Editing a nanobody against an Erwinia Sel1 repeat protein

The starting design was a 125-residue nanobody that sat against the helices and connecting loops of a Sel1 repeat protein from an unclassified Erwinia. All structures and binding effects described here were computed, and none was measured. Residues are numbered sequentially along each chain, without an antibody numbering scheme.

Target sequence: MKKIGWLLAACLGISACDSGSSQAEIEQKARAGDSSAQVELYRLYHSGQARGGSNHAEAMKWLNKAAQGNNAEAQYMLGVIYSSAESGEAKDNNAAAAWFEKSIENGGKPALLPAAVFFKNGWGVEKDEVRAFAYLLLAQQFDNKKAFSQDAIFRGALTQQQRDNSAALAQEIKQKYYPQP

Starting nanobody: QVQLVETGGGLVQTGGSLRLSCKASGRTDDVDVMGWFRQAPGKERDFVAKILLLVDYTTYADSVKGRFTISRDNASNMVYLLMNNLKPEDTAVYYCAARGLFPPRRPDLDGYKYWGQGTQVTVSS

Structure prediction before any mutation:
């Protein structure tokens, strides 16, 4: 959770003029199809901004638009929202799993750990502990600290051959969706 | 491993406002969701509000929508519950709670692992 999103930091706790200016600029970019700006609009409408209050329907409209535009962060965020109980969106493990995998296909590193958990448990997908461990290993390669804490649980469910298969699959997924510069 | 401490409870008149605070300390890297629950005398502990920290997504019980706002300050590890237009039925002990993103499949309280001591809110008529 980095707070270098100057648009959000500049809007929060600063003068109302700066907040209004930043929101207007974000809106202009979002209407022009900028998916990062669309995600920022989700955050503005959903956070209960001091002067605007929350607007769940508008927030979800922009998040969905960003995700449909293949923004990996937006796809991850929809996955998180659909995996949650008590959200304004009904819990839907099928949709959550699908969005996590879509995020991975677009290079979304944060989706690797949730995808691992979903495949390990068979939530919204057929249970596949080899694929689950492959996603976990890849999350570890990208320094996801929570993925390291889960290693023993995922590893312990597999034979050595299955762990080798997971490592090979992780490399295949990395080459396909996370190309090195 | 995670310690949660609530403050801000007290006595307030119907229609009044209070802001509860919850400070999280310890190994907070296991915390992805923070929430507020409440327990009225003789009743079960009920969900009030939660915030999914990774996406800043907030959810409210129907009984408090439009009146309560959950928010956070990442710099200070604080989560707040701003309670406006308080009613006598809001009288309860309010608990801060925390969990990881994917709770165990348990029937109670959506798998919250860490709990504060509670703070009393009393709304007089």
């Amino acid at each position: 959770m980095k707070k270098i999103g100057w648009l959000l930091a500049a809007c929060l706790g600063i003068s109302a003029c700066d907040s209004g200016s930043s929101q207007a600029e974000i809106e202009q970019k979002a209407r022009a199809g900028d998916s990062s700006a669309q995600v920022e609009l989700y955050r503005l409408y959903h956070s209960g901004q001091a002067r605007g209050g929350s607007n769940h329907a508008e927030a979800m409209k922009w998040l969905n638009k960003a995700a449909q535009g293949n923004n990996a962060e937006a796809q991850y965020m929809l996955g998180v929202i659909y995996s949650s109980a008590e959200s304004g969106e009904a819990k839907d493990n099928n949709a959550a799993a699908a969005w996590f995998e879509k995020s991975i296909e677009n290079g979304g590193k944060p989706a690797l750990l949730p995808a691992a958990v979903f495949f390990k448990n068979g939530w919204g997908v057929e249970k596949d502990e080899v694929r689950a461990f492959a996603y976990l290993l890849l999350a570890q390669q990208f320094d996801n600290k929570k993925a390291f804490s889960q290693d023993a649980i995922f590893r312990g469910a597999l034979t050595q051959q299955q762990r080798d298969n997971s490592a090979a699959l992780a490399q295949e997924i990395k080459q396909k969706y996370y190309p090195q510069p | 491993q995670v310690q949660l401490v609530e403050t801000g409870g007290g006595l307030v008149q119907t229609g009044g406002s209070l802001r509860l605070s919850c400070k999280a300390s310890g190994r907070t890297d296991d915390v992805d969701v923070m929430g507020w629950f409440r327990q009225a005398p003789g009743k079960e502990r009920d969900f009030v509000a939660k915030i999914l920290l990774l996406v800043d997504y907030t959810t409210y019980a129907d009984s408090v929508k439009g009146r309560f706002t959950i928010s956070r300050d990442n710099a200070s590890n604080m989560v707040y519950l701003l309670m406006n237009n308080l009613k006598p039925e809001d009288t309860a002990v309010y608990y801060c709670a925390a969990r990881g993103l994917f709770p165990p499949r348990r029937p109670d309280l959506d798998g919250y692992k860490y709990w504060g001591q509670g703070t009393q809110v009393t709304v007089s008529s």

In CDR2 of the nanobody, V55 lay against target M77 and V80, and Y57 against target H46, H56, I81 and S87. Binder T58 made a backbone hydrogen bond with target H46, while binder K50 formed a salt bridge with target E86. From CDR3, L101 touched target V80, and F102 rested on target P114, V117, F118 and W123. In CDR1, D32 paired with target K146. Like charges also met, with binder R105 near target K91 and binder D110 near target E86. This design was the first baseline, the best design so far, on which each variant was built and against which it was judged.

D56E+T59K, both in CDR2, came out behind in the prediction. Binder D56 had only grazed target H46, and T59 had rested on target S87. A lysine might have reached the nearby target E86, but the variant had no reliable pose, so its contacts could not be read.

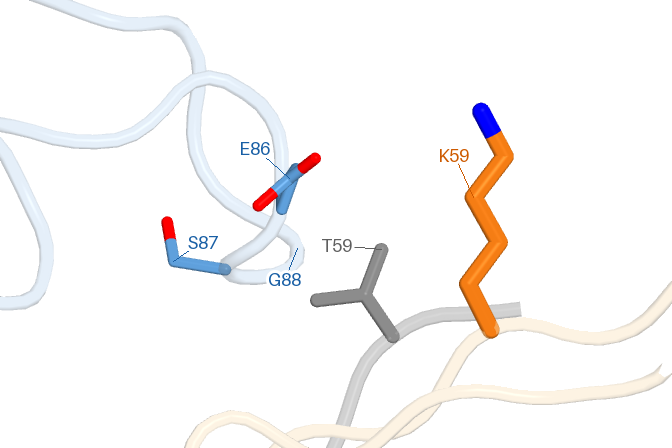
T59K near target E86, S87 and G88, with the old side chain in gray, the new one in orange and target residues in blue. Dashes in these pictures mark polar contacts in a single prediction; the text goes by what most predictions agree on, which may be fewer bonds.

L52Y+D56G was predicted to diminish binding. L52, in CDR2, had lightly touched target V80 and S84. Tyrosine may have been too bulky there, but the placement was uncertain and its effect could not be separated from that of the glycine.

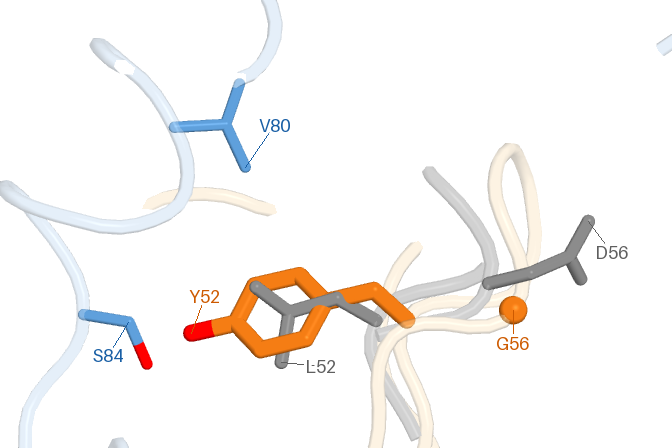
L52Y+D56G laid onto the earlier design's pose, with target V80 and S84.

With L53I, predicted affinity decreased, and the model could not settle on a pose. This CDR2 leucine had made no steady contact with the target, so the contacts offered no explanation. Isoleucine branches closer to the backbone and might have altered the loop's shape.

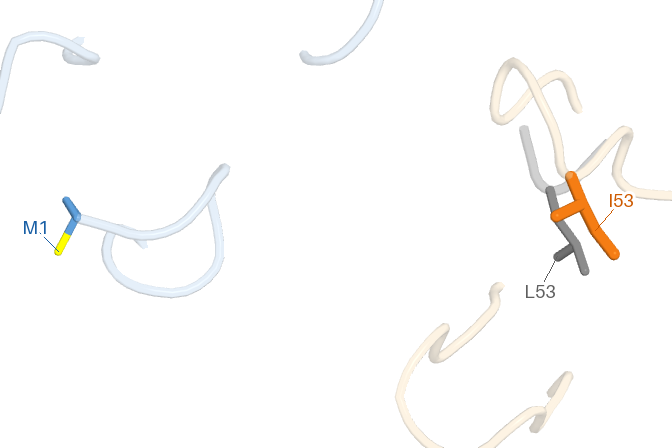
L53I, with target M1.

L53Y+T59R was predicted to be damaging. It put a ring at a position with no regular target partner and again replaced the small threonine beside target S87 with a long, positive side chain. No dependable pose emerged, and either edit could have been responsible.

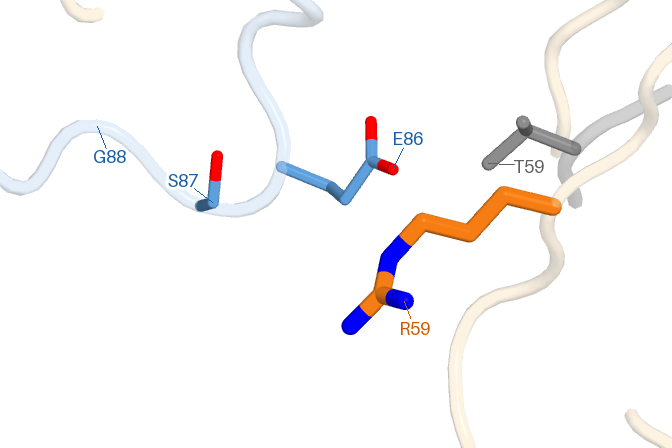
T59R near target E86, S87 and G88.

D29W+Y57R fell behind in the prediction, also without a trustworthy pose. D29, in CDR1, had brushed target K146, and tryptophan removed its complementary charge. Arginine took away the ring that had rested on target H46 and I81, plausibly the greater loss.

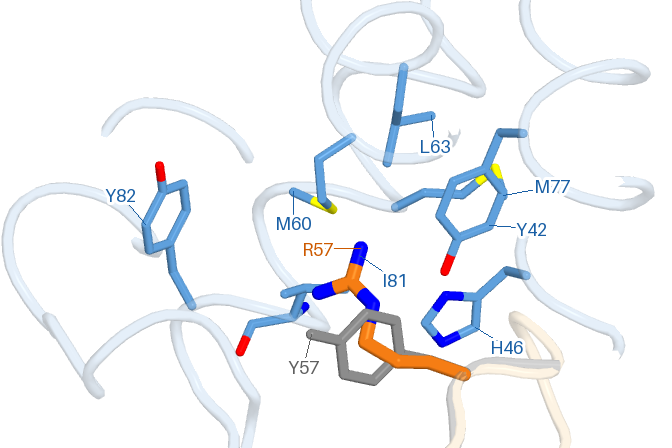
Y57R laid onto the earlier design's pose, with target residues including Y42, H46, M60 and I81.

For L53F+Y57K, predicted affinity dropped. The pose was again uncertain. Lysine, like arginine, offered a flexible, charged chain to a partly nonpolar surface, although the accompanying edit at binder position 53 clouded the comparison.

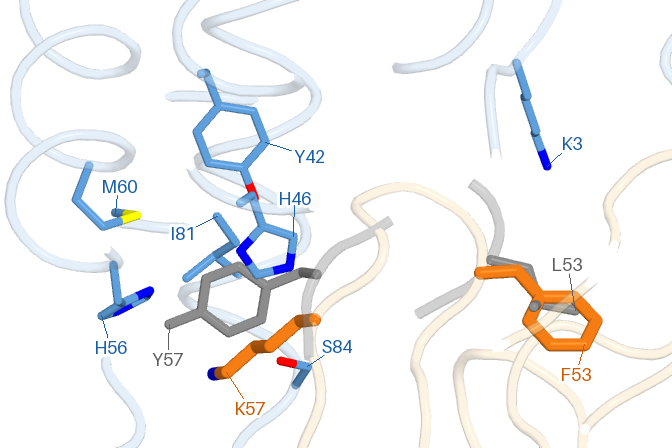
L53F+Y57K, with target residues including H46, H56, I81 and S84.

Y57I was predicted to weaken binding. It too lacked a reliable pose, but it isolated the tyrosine, and the result suggested that hydrophobicity alone was insufficient. A broad, flat ring probably spans target H46 and I81 better than a short, branched side chain. The starting design remained the baseline.

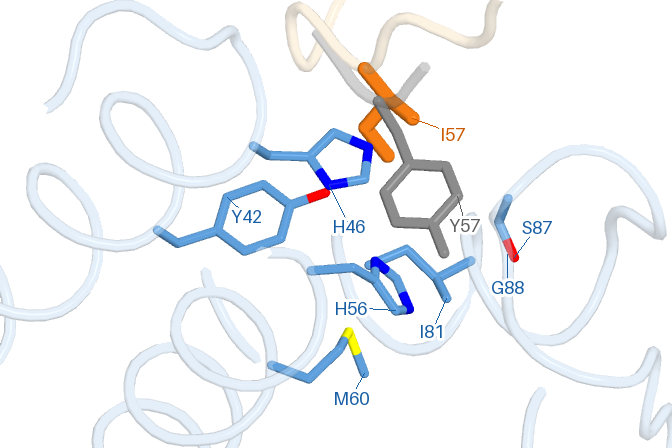
Y57I, with target residues including H46, H56, I81 and S87.

L54S+V55I, in CDR2, was predicted to boost binding. Binder L54 had skimmed target Y76, and the smaller serine lightly touched both Y76 and V80. Isoleucine kept the valine's contacts with target M77 and V80 and extended to I81. Its extra carbon may have filled this nonpolar helical patch better, though neither edit was tried alone. Both entered the baseline.

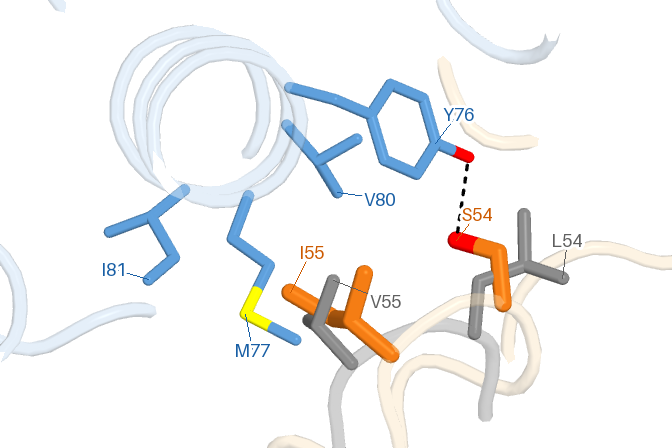
L54S+V55I, with target Y76, M77, V80 and I81.

I55V+D56G lowered predicted affinity and was not kept. The restored valine still lay on target M77, V80 and I81 and gained a backbone hydrogen bond with target Y42. The glycine made one with target H46, which the aspartate had only grazed. The contacts thus did not explain the decline, although valine may have filled the patch less snugly.

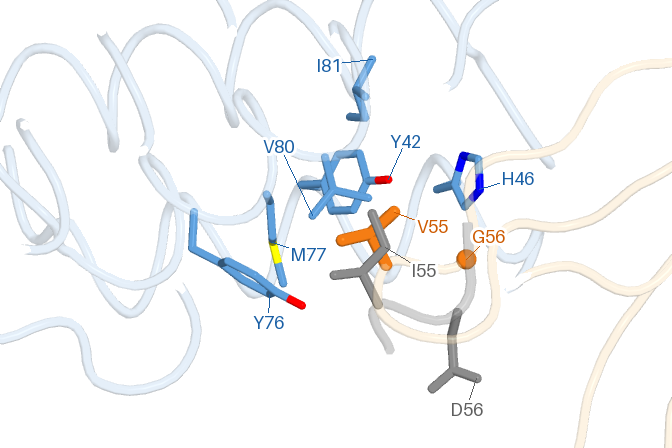
I55V+D56G, with target Y42, H46, Y76, M77, V80 and I81.

P103S, in CDR3, came out ahead in the prediction and joined the baseline. Neither proline nor serine held a steady contact with the target, so the benefit was presumably indirect. Removing the proline ring may have let the loop settle differently.

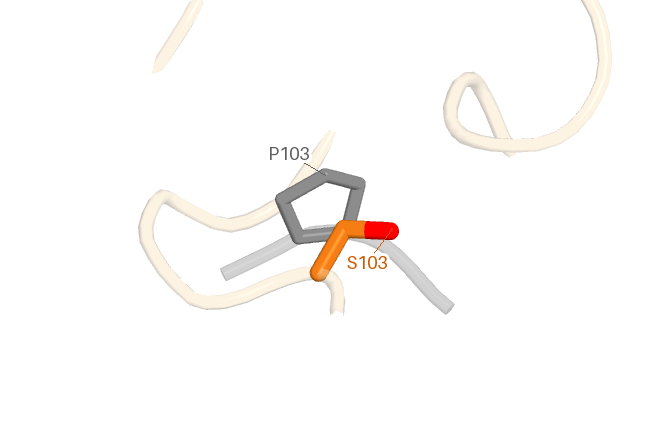
P103S, with no target residue close enough to be drawn.

With D56G+D110N, predicted affinity increased greatly, and both edits were carried forward. The contacts gave little clue why: binder position 56 only brushed target H46 before and after, and position 110 in CDR3 had no steady partner. Both edits removed a negative charge, and D110 had been near target E86 in the starting design, so reduced repulsion was one possibility. D56G had also appeared in variants that fell behind, and its own contribution stayed unresolved.

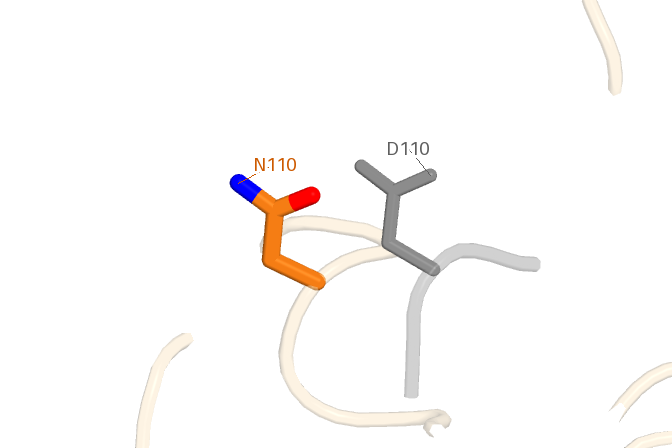
D110N, with no target residue close enough to be drawn.

I55V+G56Y was predicted to be severely damaging. In the baseline, I55 now covered target Y76, M77, V80 and I81. Valine kept only M77 and V80 of these, while adding a backbone hydrogen bond with target Y42. The new tyrosine pressed against target H46 and S47 and made a backbone hydrogen bond with H46, but the whole pose shifted. Binder L101 gained contact with target V80, and binder R105 bonded to target N93. Meanwhile, hydrogen bonds were lost from binder V31 to target K146, binder S54 to target Y76, and binder T58 to target H46. The new contacts apparently failed to make up for the disturbed arrangement.

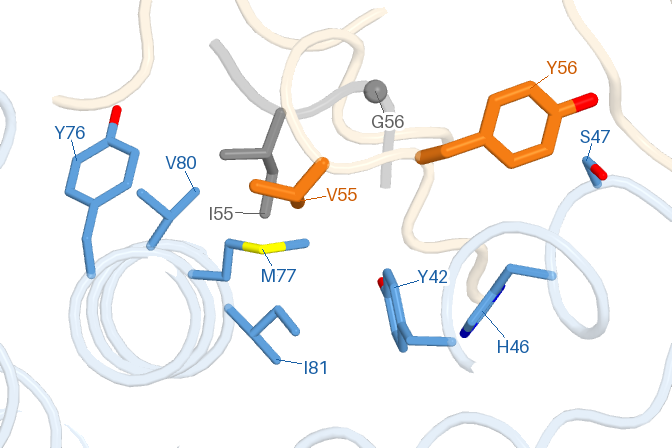
I55V+G56Y, with target residues including H46, S47, Y76, M77, V80 and I81.

S54R+G56P landed far behind in the prediction. Arginine gave up the serine's hydrogen bond to target Y76 and brought a positive charge close to target K146. Proline sat against target Y42 and H46, with backbone hydrogen bonds to both, and binder Y57 gained one with H46. However, binder V31 lost its bond to target K146, and binder L52 came away from target V80 and I81. Charge repulsion and a stiffer CDR2 could each have contributed.

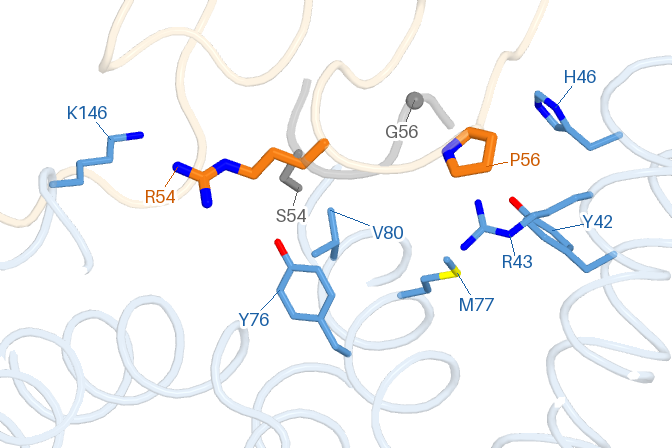
S54R+G56P, with target residues including Y42, H46, Y76 and K146.

F102E+R106G, in CDR3, was predicted to be tolerated, with essentially no change, and the baseline stood. Binder F102 had by then come to rest on target V117, Q150 and F154. Glutamate instead formed a salt bridge with target K120 and a hydrogen bond with target N121, so polar contacts may have compensated for the lost ring. Binder position 106 stayed peripheral, grazing target G88 as arginine and A85 as glycine.

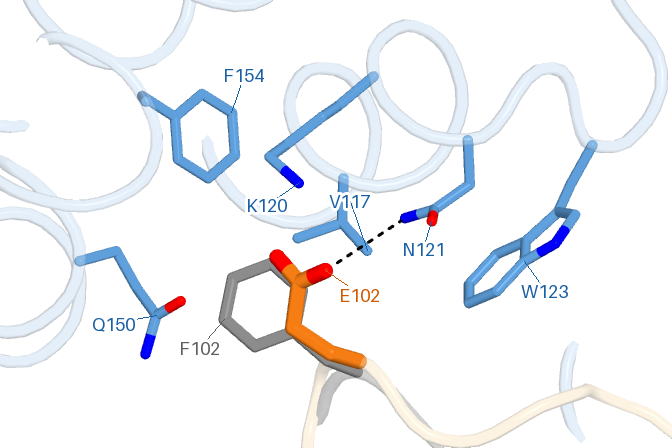
F102E, with target V117, K120, N121, W123, Q150 and F154.

P107G was predicted to diminish binding sharply and was discarded. This CDR3 proline had lain against target G88, whereas glycine made no steady contact. Binder V31 also lost its bond to target K146, and binder L52 its contact with target I81. Such distant losses from a single edit suggested that the rigid proline helped position the whole nanobody.

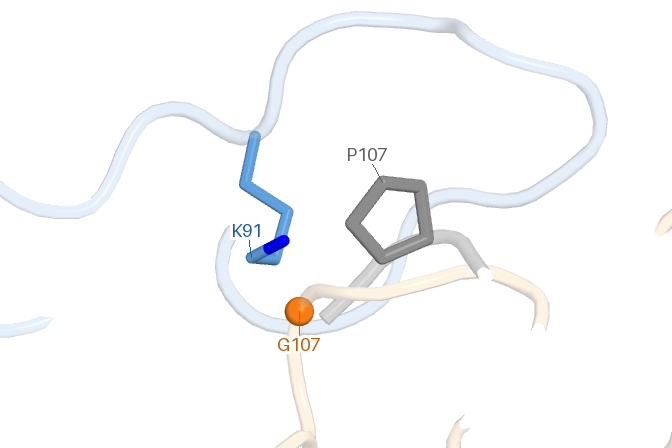
P107G, with the old binder laid onto the new pose and target K91 drawn.

The best design overall carried L54S+V55I+D56G+P103S+D110N. It came out far ahead of the start in the prediction, with a confidently modelled interface.

Final nanobody: QVQLVETGGGLVQTGGSLRLSCKASGRTDDVDVMGWFRQAPGKERDFVAKILLSIGYTTYADSVKGRFTISRDNASNMVYLLMNNLKPEDTAVYYCAARGLFSPRRPDLNGYKYWGQGTQVTVSS

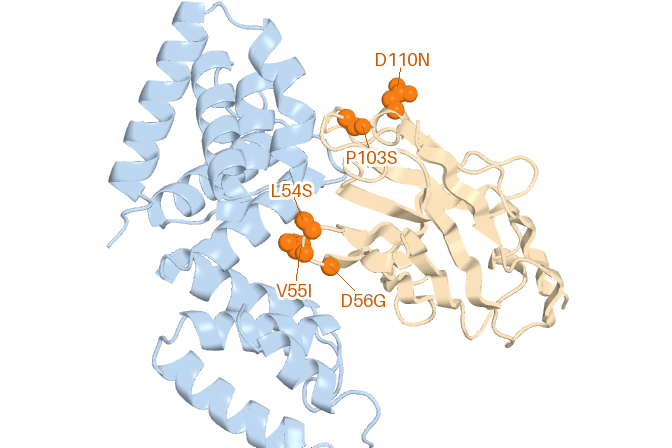
The whole final complex, with the target in pale blue, the binder in pale orange and side chains that differ from the start as orange spheres.

Against this target, the predictions favored a CDR2 fitted closely to the helical patch of Y76, M77, V80 and I81. That meant leucine at binder position 52, isoleucine at 55, a small hydrogen-bonding residue at 54 facing target Y76, and tyrosine at 57 across target H46 and I81. Around this core, binder K50 paired with target E86, T58 bonded to target H46, and the backbone bonds of binder D29 and V31 held target K146. In CDR3, R99 and R105 bonded to the backbone of target S83, R105 also lay on target W123, and proline at 107 suited target G88. Position 102 appeared to accept either an aromatic or an acidic side chain.

The predictions also favored serine at binder position 103 and, as a pair, glycine at 56 with asparagine at 110, all with little or no direct contact. They argued most clearly against replacing binder Y57 or P107. With less certainty, they argued against changing L53, long positive side chains at 54 or 59, and bulky or rigid ones at 56. New local contacts did not pay off when they came at the expense of those holding the rest of the interface.